User: The target is protein-L-isoaspartate O-methyltransferase from Bacillota.

Target sequence: MRSAGEKKLYRFFKNLDRSLFIDNEYKAYAHIDSALPIGHGQTISQPSLVYTMTLRLELNKELKVLEVGTGSGYQTAFLAEFAGEVYTVERIEELSIKAKQRLESLGYRNIFYKIGDGSMGWQEHQPFDRIIVTAAAVRIPDPLLGQLKPGGKMIIPVGSRGIQNLLLINKDQNGRITSEALEPVLFVELKGSYGWSKDYDMENP

Starting nanobody, numbered sequentially along the chain: QVQLQESGGGLVQPGGSLRLSCAASGTIFFDGFVGWYRQAPGKERELVASIIDLSITIYAESVEGRFTISRDNVKNTLYLQMNSLKPEDTAMYYCRDEVTGSWGQGTQVTVSS

Co-folded model of the target and the binder:
Amino acid sequence: MRSAGEKKLYRFFKNLDRSLFIDNEYKAYAHIDSALPIGHGQTISQPSLVYTMTLRLELNKELKVLEVGTGSGYQTAFLAEFAGEVYTVERIEELSIKAKQRLESLGYRNIFYKIGDGSMGWQEHQPFDRIIVTAAAVRIPDPLLGQLKPGGKMIIPVGSRGIQNLLLINKDQNGRITSEALEPVLFVELKGSYGWSKDYDMENP
Amino acid sequence: QVQLQESGGGLVQPGGSLRLSCAASGTIFFDGFVGWYRQAPGKERELVASIIDLSITIYAESVEGRFTISRDNVKNTLYLQMNSLKPEDTAMYYCRDEVTGSWGQGTQVTVSS
């Protein structure tokens, strides 16, 4: 059974042109339902996965959302369309600046941008009704759990480099954390103090 | 540290075939985003073929149906099988690990009548 909100999300998903978020040779392949490289060791997410993650967050215009990993801004557009306010953190300055330019060009005025360590969340604006992490963590970062409101939800990929599970995290009114594994996924590594803070594959002499 | 080494290039007649190989060493291996690019004299480097996600392949329109990208995860090697070669395919061919952004040194393919 599809709600009116789910129908609006599906229509938005069908109509948002992912190529608007890609500046490299992969732009011509934006229609493929897969993650694509966008430079800096990062990817733009698979469209159907972005749809599923947005759906499972259960957004409405009264909610405040933290996004860890702005990336291309593609997921961010979904959040901004259906949430009240979006706070998005990106470690890589060039990606953040480009995502901001794209999202402002699309008319979004409810997005707040930070360049920094997203594994630490965004303390100045906590707590958040929803948290979405678009990079894989070894474990759920403690700061993100702390910044999630009672009654809030978090979606985060957790696992090793070769295989992760997308988790839906619920915090109840008493602060108790429960989790549900949704599906296997393959995201780029979450970097930062509460992620993979040192990448031996890239910097290890 | 990623090191990529292409091989298998050479001189070939139009209509001929070549198989390019790209061996990866260090901590990188070809179970992520990988691709073959080429650069002809005086032209920009272009994507030729790519394996994205688990097993999805993409091909430039100019090579679709003639080239086949594949990989052998045991040997940590990426391949490009090039059939029905044309003079327009003449270029330096490079493999790339799209995750790290690392490039190989390239292998020359020359197709001349």

Reply: All structures and binding effects here are computed, and only experiments could confirm them.

User: What does D53Q do in the binder's CDR2?

Reply: It is predicted to be helpful and becomes the running best. D53 hydrogen-bonds to the target's S34. Q53 keeps that bond and also rests against the target's A35 and L186. The longer, uncharged side chain probably suits this spot because it can reach nonpolar neighbors while still offering a polar tip.

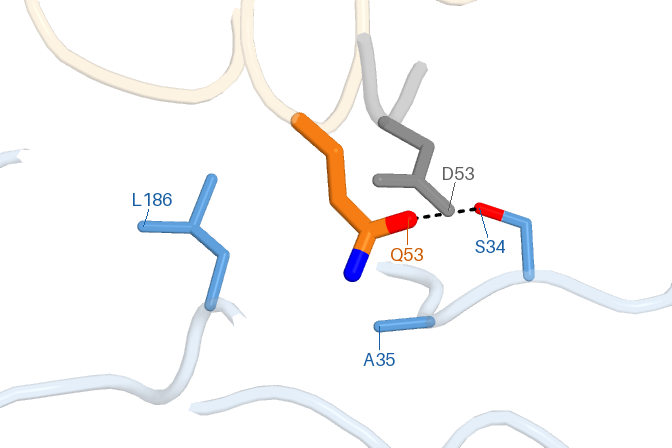
D53Q is shown with target S34, A35 and L186, with the old side chain gray, the new one orange and the target's residues blue. Dashes in these pictures mark polar contacts in a single prediction; only those that persist from model to model count as bonds in the text.

User: How about T27M+I28W+L54W?

Reply: This variant ranks worse than the running best. Binder positions 27 and 28, in CDR1, make no lasting contact with the target before or after. In CDR2, W54 lies against the target's L186, as L54 does. The added bulk finds no new partner, but the contacts don't explain the decline or single out a swap.

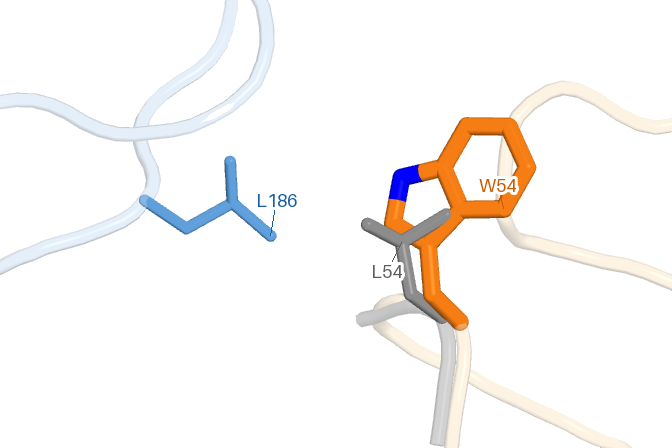
L54W is shown with target L186.

User: And E98L in CDR3?

Reply: The swap is predicted to be neutral, so E98 stays. Glutamate hydrogen-bonds to the target's Y26 and touches both Y26 and P37, whereas leucine keeps only the packing on Y26. Meanwhile, the target's E25 gains a hydrogen bond from binder Y37, contact with binder L47 and a salt bridge with binder R96. These gains may offset the losses.

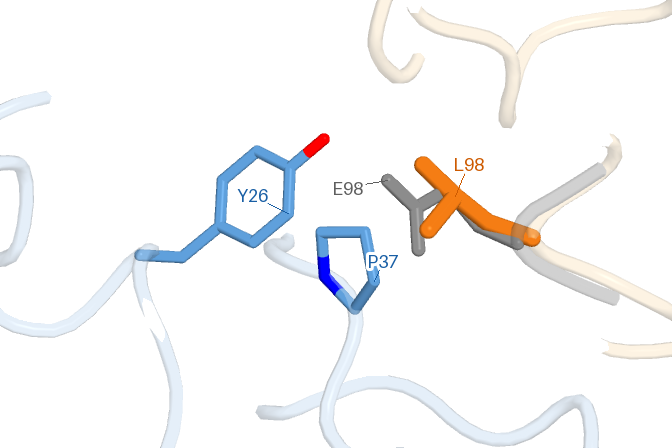
E98L is shown with target Y26 and P37.

User: What happens with G26D+S50N+I58V?

Reply: It scores far below the running best, and no reliable bound arrangement emerges. Binder G26, in CDR1, has no stable contact to lose. In CDR2, however, S50 hydrogen-bonds to the target's Y26, and I58 sits against the target's Y26, Y29 and I32. Altering both may disturb the fit around Y26, though the swaps can't be judged separately.

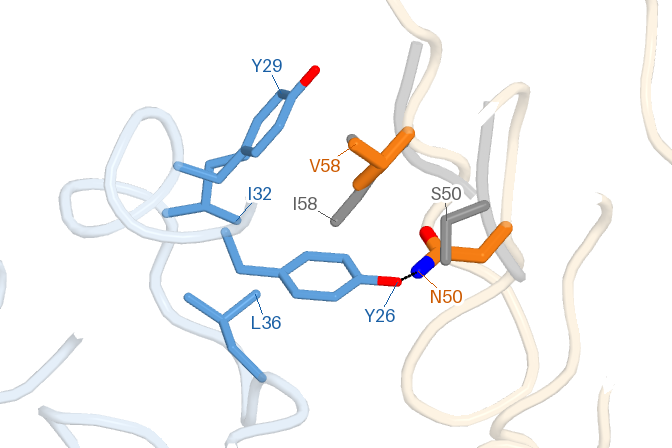
I58V and S50N are shown with target Y26, Y29, I32 and L36.

User: What about I52L in CDR2?

Reply: This variant ranks far better and takes over as the running best. I52 only grazes the target's Y26 and the stretch from S34 to P37. L52 settles against L36 in a target strand, and binder A60 gains a backbone hydrogen bond to the target's Y29. The two side chains are the same size, so shape is the likely reason: leucine branches farther from the backbone and seems to fit more closely.

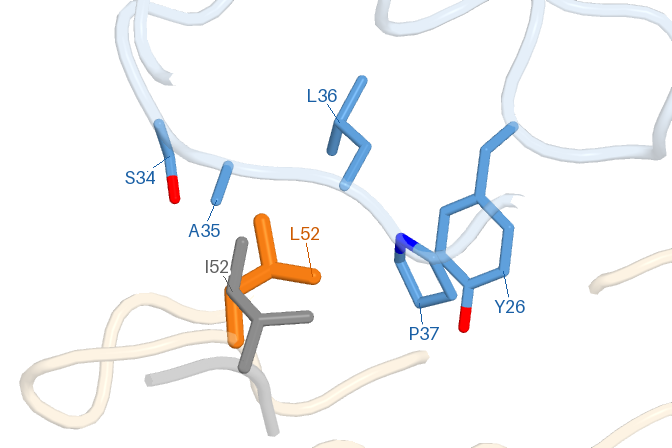
I52L is shown with target Y26, S34, A35, L36 and P37.

User: How does S50Y fare?

Reply: It is predicted to be strongly deleterious, leaving the binder without a dependable placement. S50 both touches and hydrogen-bonds to the target's Y26. Tyrosine also has a hydroxyl, but carries it on a large ring that probably has no room here. The earlier variant containing S50N likewise fits a preference for a small residue.

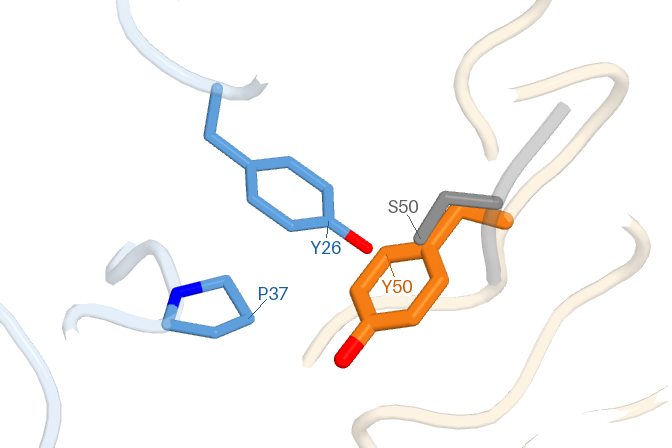
S50Y is shown with target Y26 and P37.

User: What does I58V+V99N give?

Reply: The pair is predicted to be harmless, with no gain, and is not kept. The shorter V58 still meets the target's Y29 and I32 but loses Y26, which binder L52 now touches, perhaps compensating. In CDR3, position 99 only skims the target's G41 with either side chain. Valine at 58 thus seems tolerable in this setting.

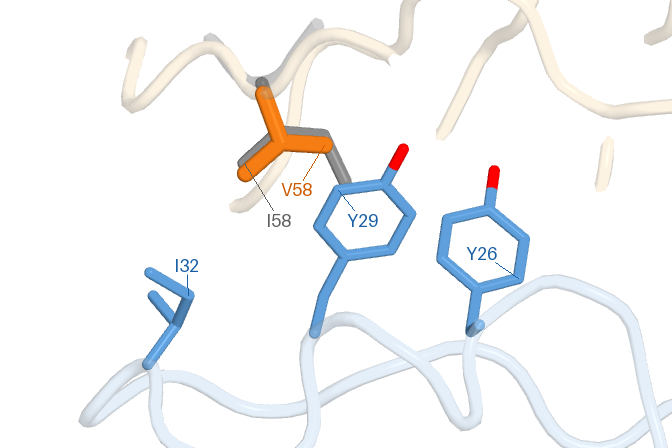
I58V is shown with target Y26, Y29 and I32.

User: And F33P+T57K+I58V?

Reply: Together they score below the running best. In CDR1, the ring of F33 spans the target's A35, P37 and T43, while proline reaches only P37. Position 57 in CDR2 stays clear of the target either way. V58 again gives up the target's Y26, and binder L52 again picks it up. Losing the ring is a plausible cause, though it isn't tested alone.

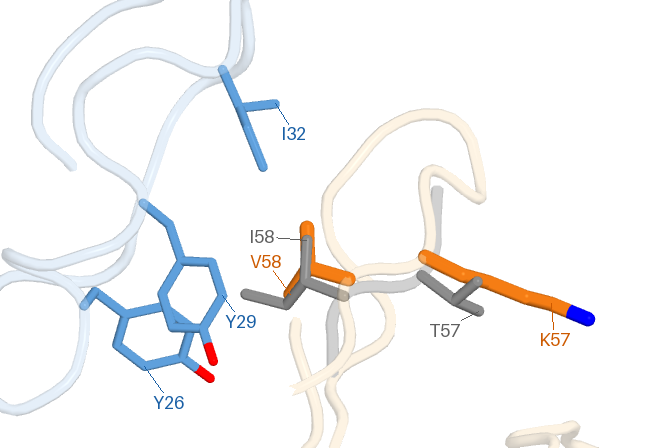
I58V and T57K are shown with target Y26, Y29 and I32.

User: Does D31N in CDR1 change anything?

Reply: It ranks about level with the running best, so D31 remains. Neither side chain holds a steady contact with the target, which suggests that the charge matters little in this design.

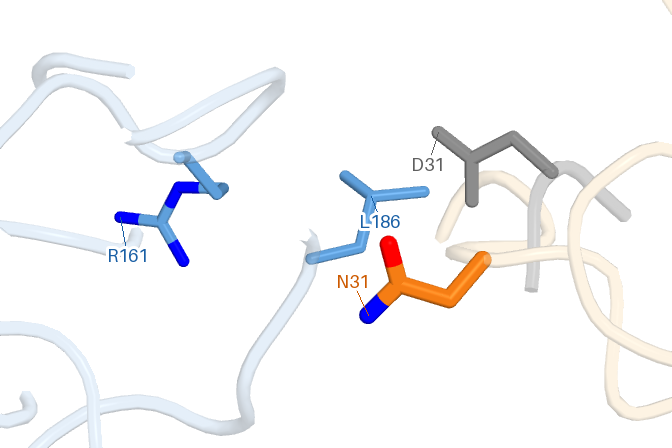
D31N is shown with target R161 and L186, with the old binder laid onto the new pose.

User: What about I56R+V99N+G101E?

Reply: The combination is predicted to be beneficial, and all three swaps enter the running best. In CDR2, I56 only brushes the target's S34, whereas R56 lies along the target's I32 and hydrogen-bonds to the backbone of D33. In CDR3, G101 has no steady partner, but E101 touches the target's G39 and hydrogen-bonds to the backbone of H40. N99 stays at the fringe of the target's G41. Long polar side chains appear able to reach exposed loop backbone, although the credit can't be divided here.

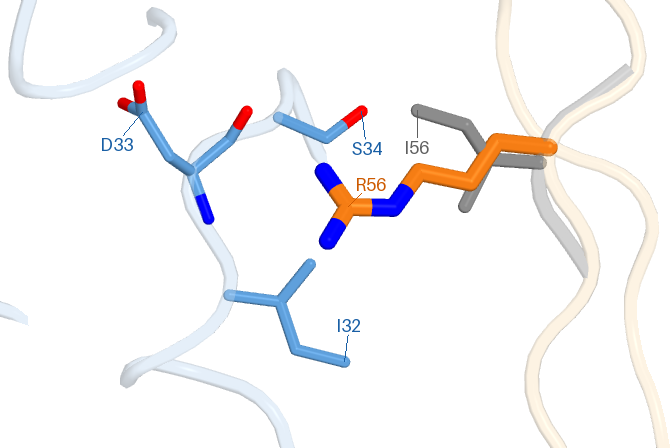
I56R is shown with target I32, D33 and S34.

User: What if E101L follows?

Reply: That is predicted to be harmful, so E101 stays. Leucine keeps the contact with the target's G39, but its side chain cannot hydrogen-bond to the backbone of H40. Since this is the only swap, it suggests that glutamate's polar end contributes more than mere bulk would.

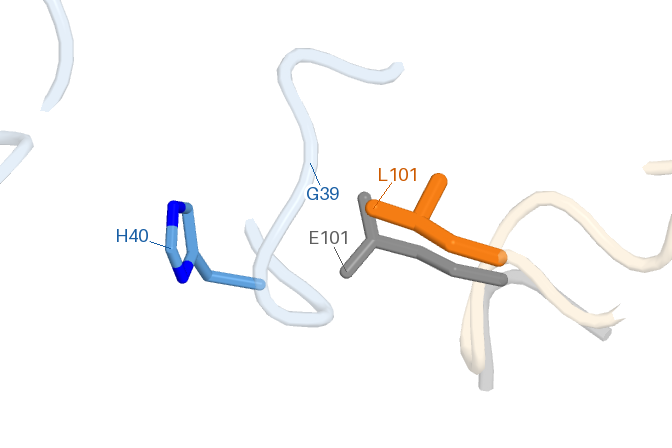
E101L is shown with target G39 and H40.

User: How does G32H+L54Y do?

Reply: It scores above the running best and replaces it. G32 in CDR1 has no lasting contact, whereas H32 hydrogen-bonds to the target's R161. Neighboring binder D31 now meets R161 too, positioned for a salt bridge. Y54 lies against the target's L186 as leucine does, and binder E101 loses its contact with the target's G39. Engaging R161 is an appealing explanation, but neither swap is isolated.

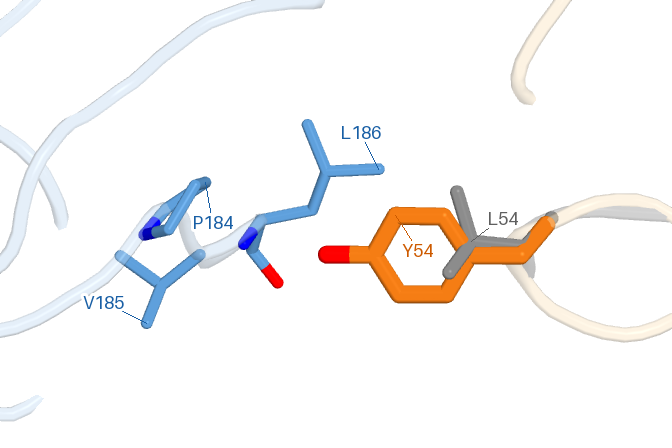
L54Y is shown with target P184, V185 and L186.

User: And D31Q+I58R?

Reply: This pair ranks far worse. Q31 gives up the salt bridge with the target's R161, instead bonding to the backbone of G162 and touching L186. R58 still reaches the target's Y29 and I32 but not Y26, and binder S50 loses its hydrogen bond to Y26. Binder L47, L52 and E101 gain contacts with the target's E25, Y26 and G39, respectively, apparently without making up the difference. Either the lost charge pairing or a new charge on a hydrophobic patch could be responsible.

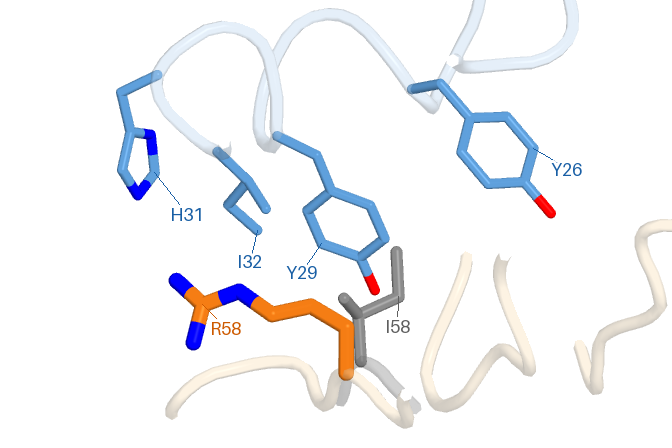
I58R is shown with target Y26, Y29, H31 and I32.

User: What comes of L52F+Y54S+Y59L, all in CDR2?

Reply: The variant is predicted to be very harmful. F52 loses leucine's contact with the target's L36, and S54 no longer reaches the target's L186. Binder Q53, which in the running best now hydrogen-bonds to the backbone of L186, loses that bond as well. Position 59 only grazes the target's Y29 either way. Phenylalanine may be too bulky and serine too short, but their effects are entangled.

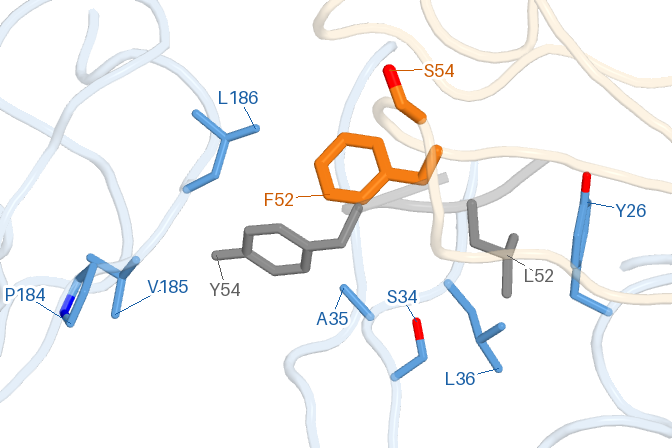
L52F and Y54S are shown with target Y26, S34, A35, L36, P184, V185 and L186.

User: What about L52D+Y54M+E101G?

Reply: It scores far below the running best. D52 leaves the target's L36 and just brushes S34, M54 keeps the contact with the target's L186, and G101 loses the bond to the target's H40 backbone. Binder F33 shifts from the target's A35 and T43 toward Y26 and L36, binder S50 loses its bond to Y26, and binder Q53 gains packing on L186. A charge in leucine's nonpolar site could cause this rearrangement, though the other swaps may contribute.

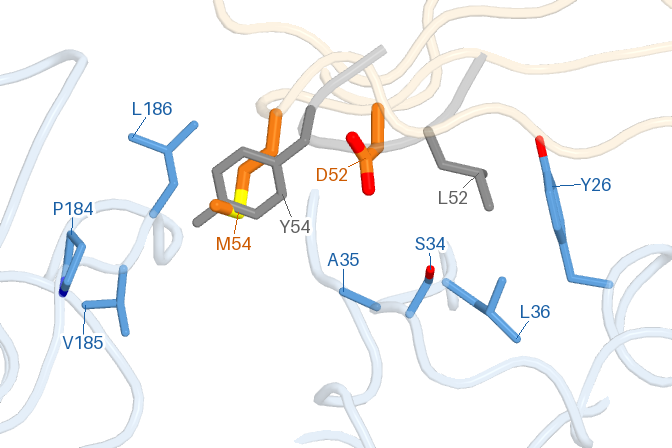
Y54M and L52D are shown with target Y26, S34, A35, L36, P184, V185 and L186.

User: How does D31S+F33L+I58T turn out?

Reply: These swaps are predicted to be severely deleterious, and the complex can't be placed with confidence. They remove the charge that pairs with the target's R161, the ring covering the target's A35, P37 and T43, and the isoleucine against the target's Y26, Y29 and I32. Weakening several anchors at once may be too much, and no single swap can be blamed.

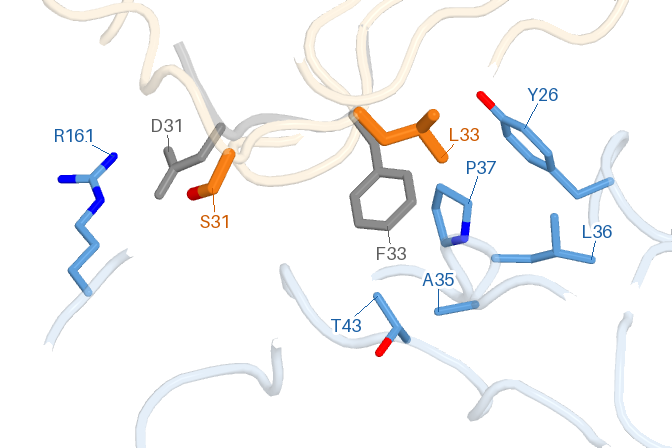
F33L and D31S are shown with target Y26, A35, L36, P37, T43 and R161, with the variant laid onto the earlier design's pose.

User: And R56K?

Reply: The swap is predicted to be neutral, and R56 is retained. Lysine keeps the positive charge, but it loses the bond to the target's D33 backbone and only skims I32. Arginine's particular contacts therefore seem dispensable.

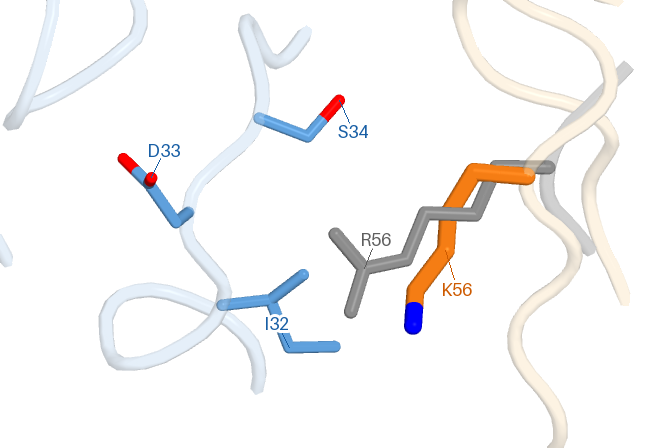
R56K is shown with target I32, D33 and S34.

User: Which design comes out best overall, and what does this target want?

Reply: The best carries G32H+I52L+D53Q+L54Y+I56R+V99N+G101E. It ranks far better than the start, and its interface is predicted with confidence.

Final sequence: QVQLQESGGGLVQPGGSLRLSCAASGTIFFDHFVGWYRQAPGKERELVASILQYSRTIYAESVEGRFTISRDNVKNTLYLQMNSLKPEDTAMYYCRDENTESWGQGTQVTVSS

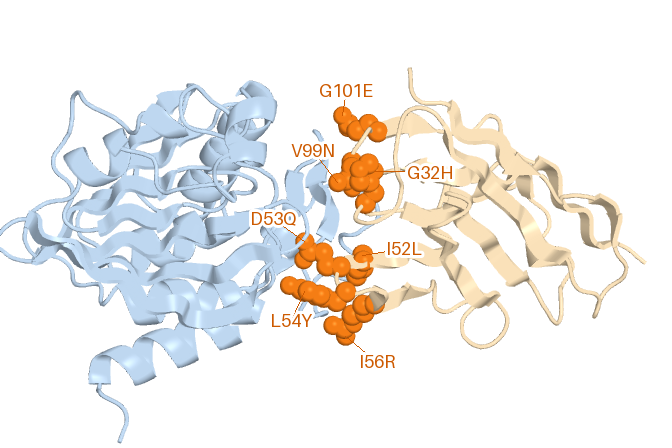
The whole final complex is shown with the target pale blue, the binder pale orange and the side chains that differ from the start as orange spheres.

The predictions favor a closely fitted, largely hydrophobic center. Leucine at binder position 52, against the target's L36, gives the clearest single gain. Binder F33 supplies a ring over the target's A35, P37 and T43, while framework L47 and CDR2 I58 cover the target's Y26 and Y29. The target's Y26 also takes hydrogen bonds from the binder's small S50 and from E98, although leucine can replace the latter. Framework Y37 meets the target's E25.

Around that center, they favor polar side chains with reach: glutamine at 53 near the target's L186, glutamate at 101 for the target's H40 backbone, and D31 with H32 facing the target's R161. Tyrosine at 54 covers the target's L186, though its own benefit is unresolved. Position 56 accepts arginine or lysine, and 99 appears permissive.

The predictions argue most directly against a bulky residue at 50 and leucine at 101. With less certainty, because those swaps come in groups, they also disfavor an aromatic or charged residue at 52, losing the ring at 33, a very short side chain at 54, a polar or charged one at 58, and removing the acid at 31 once it pairs with the target's R161.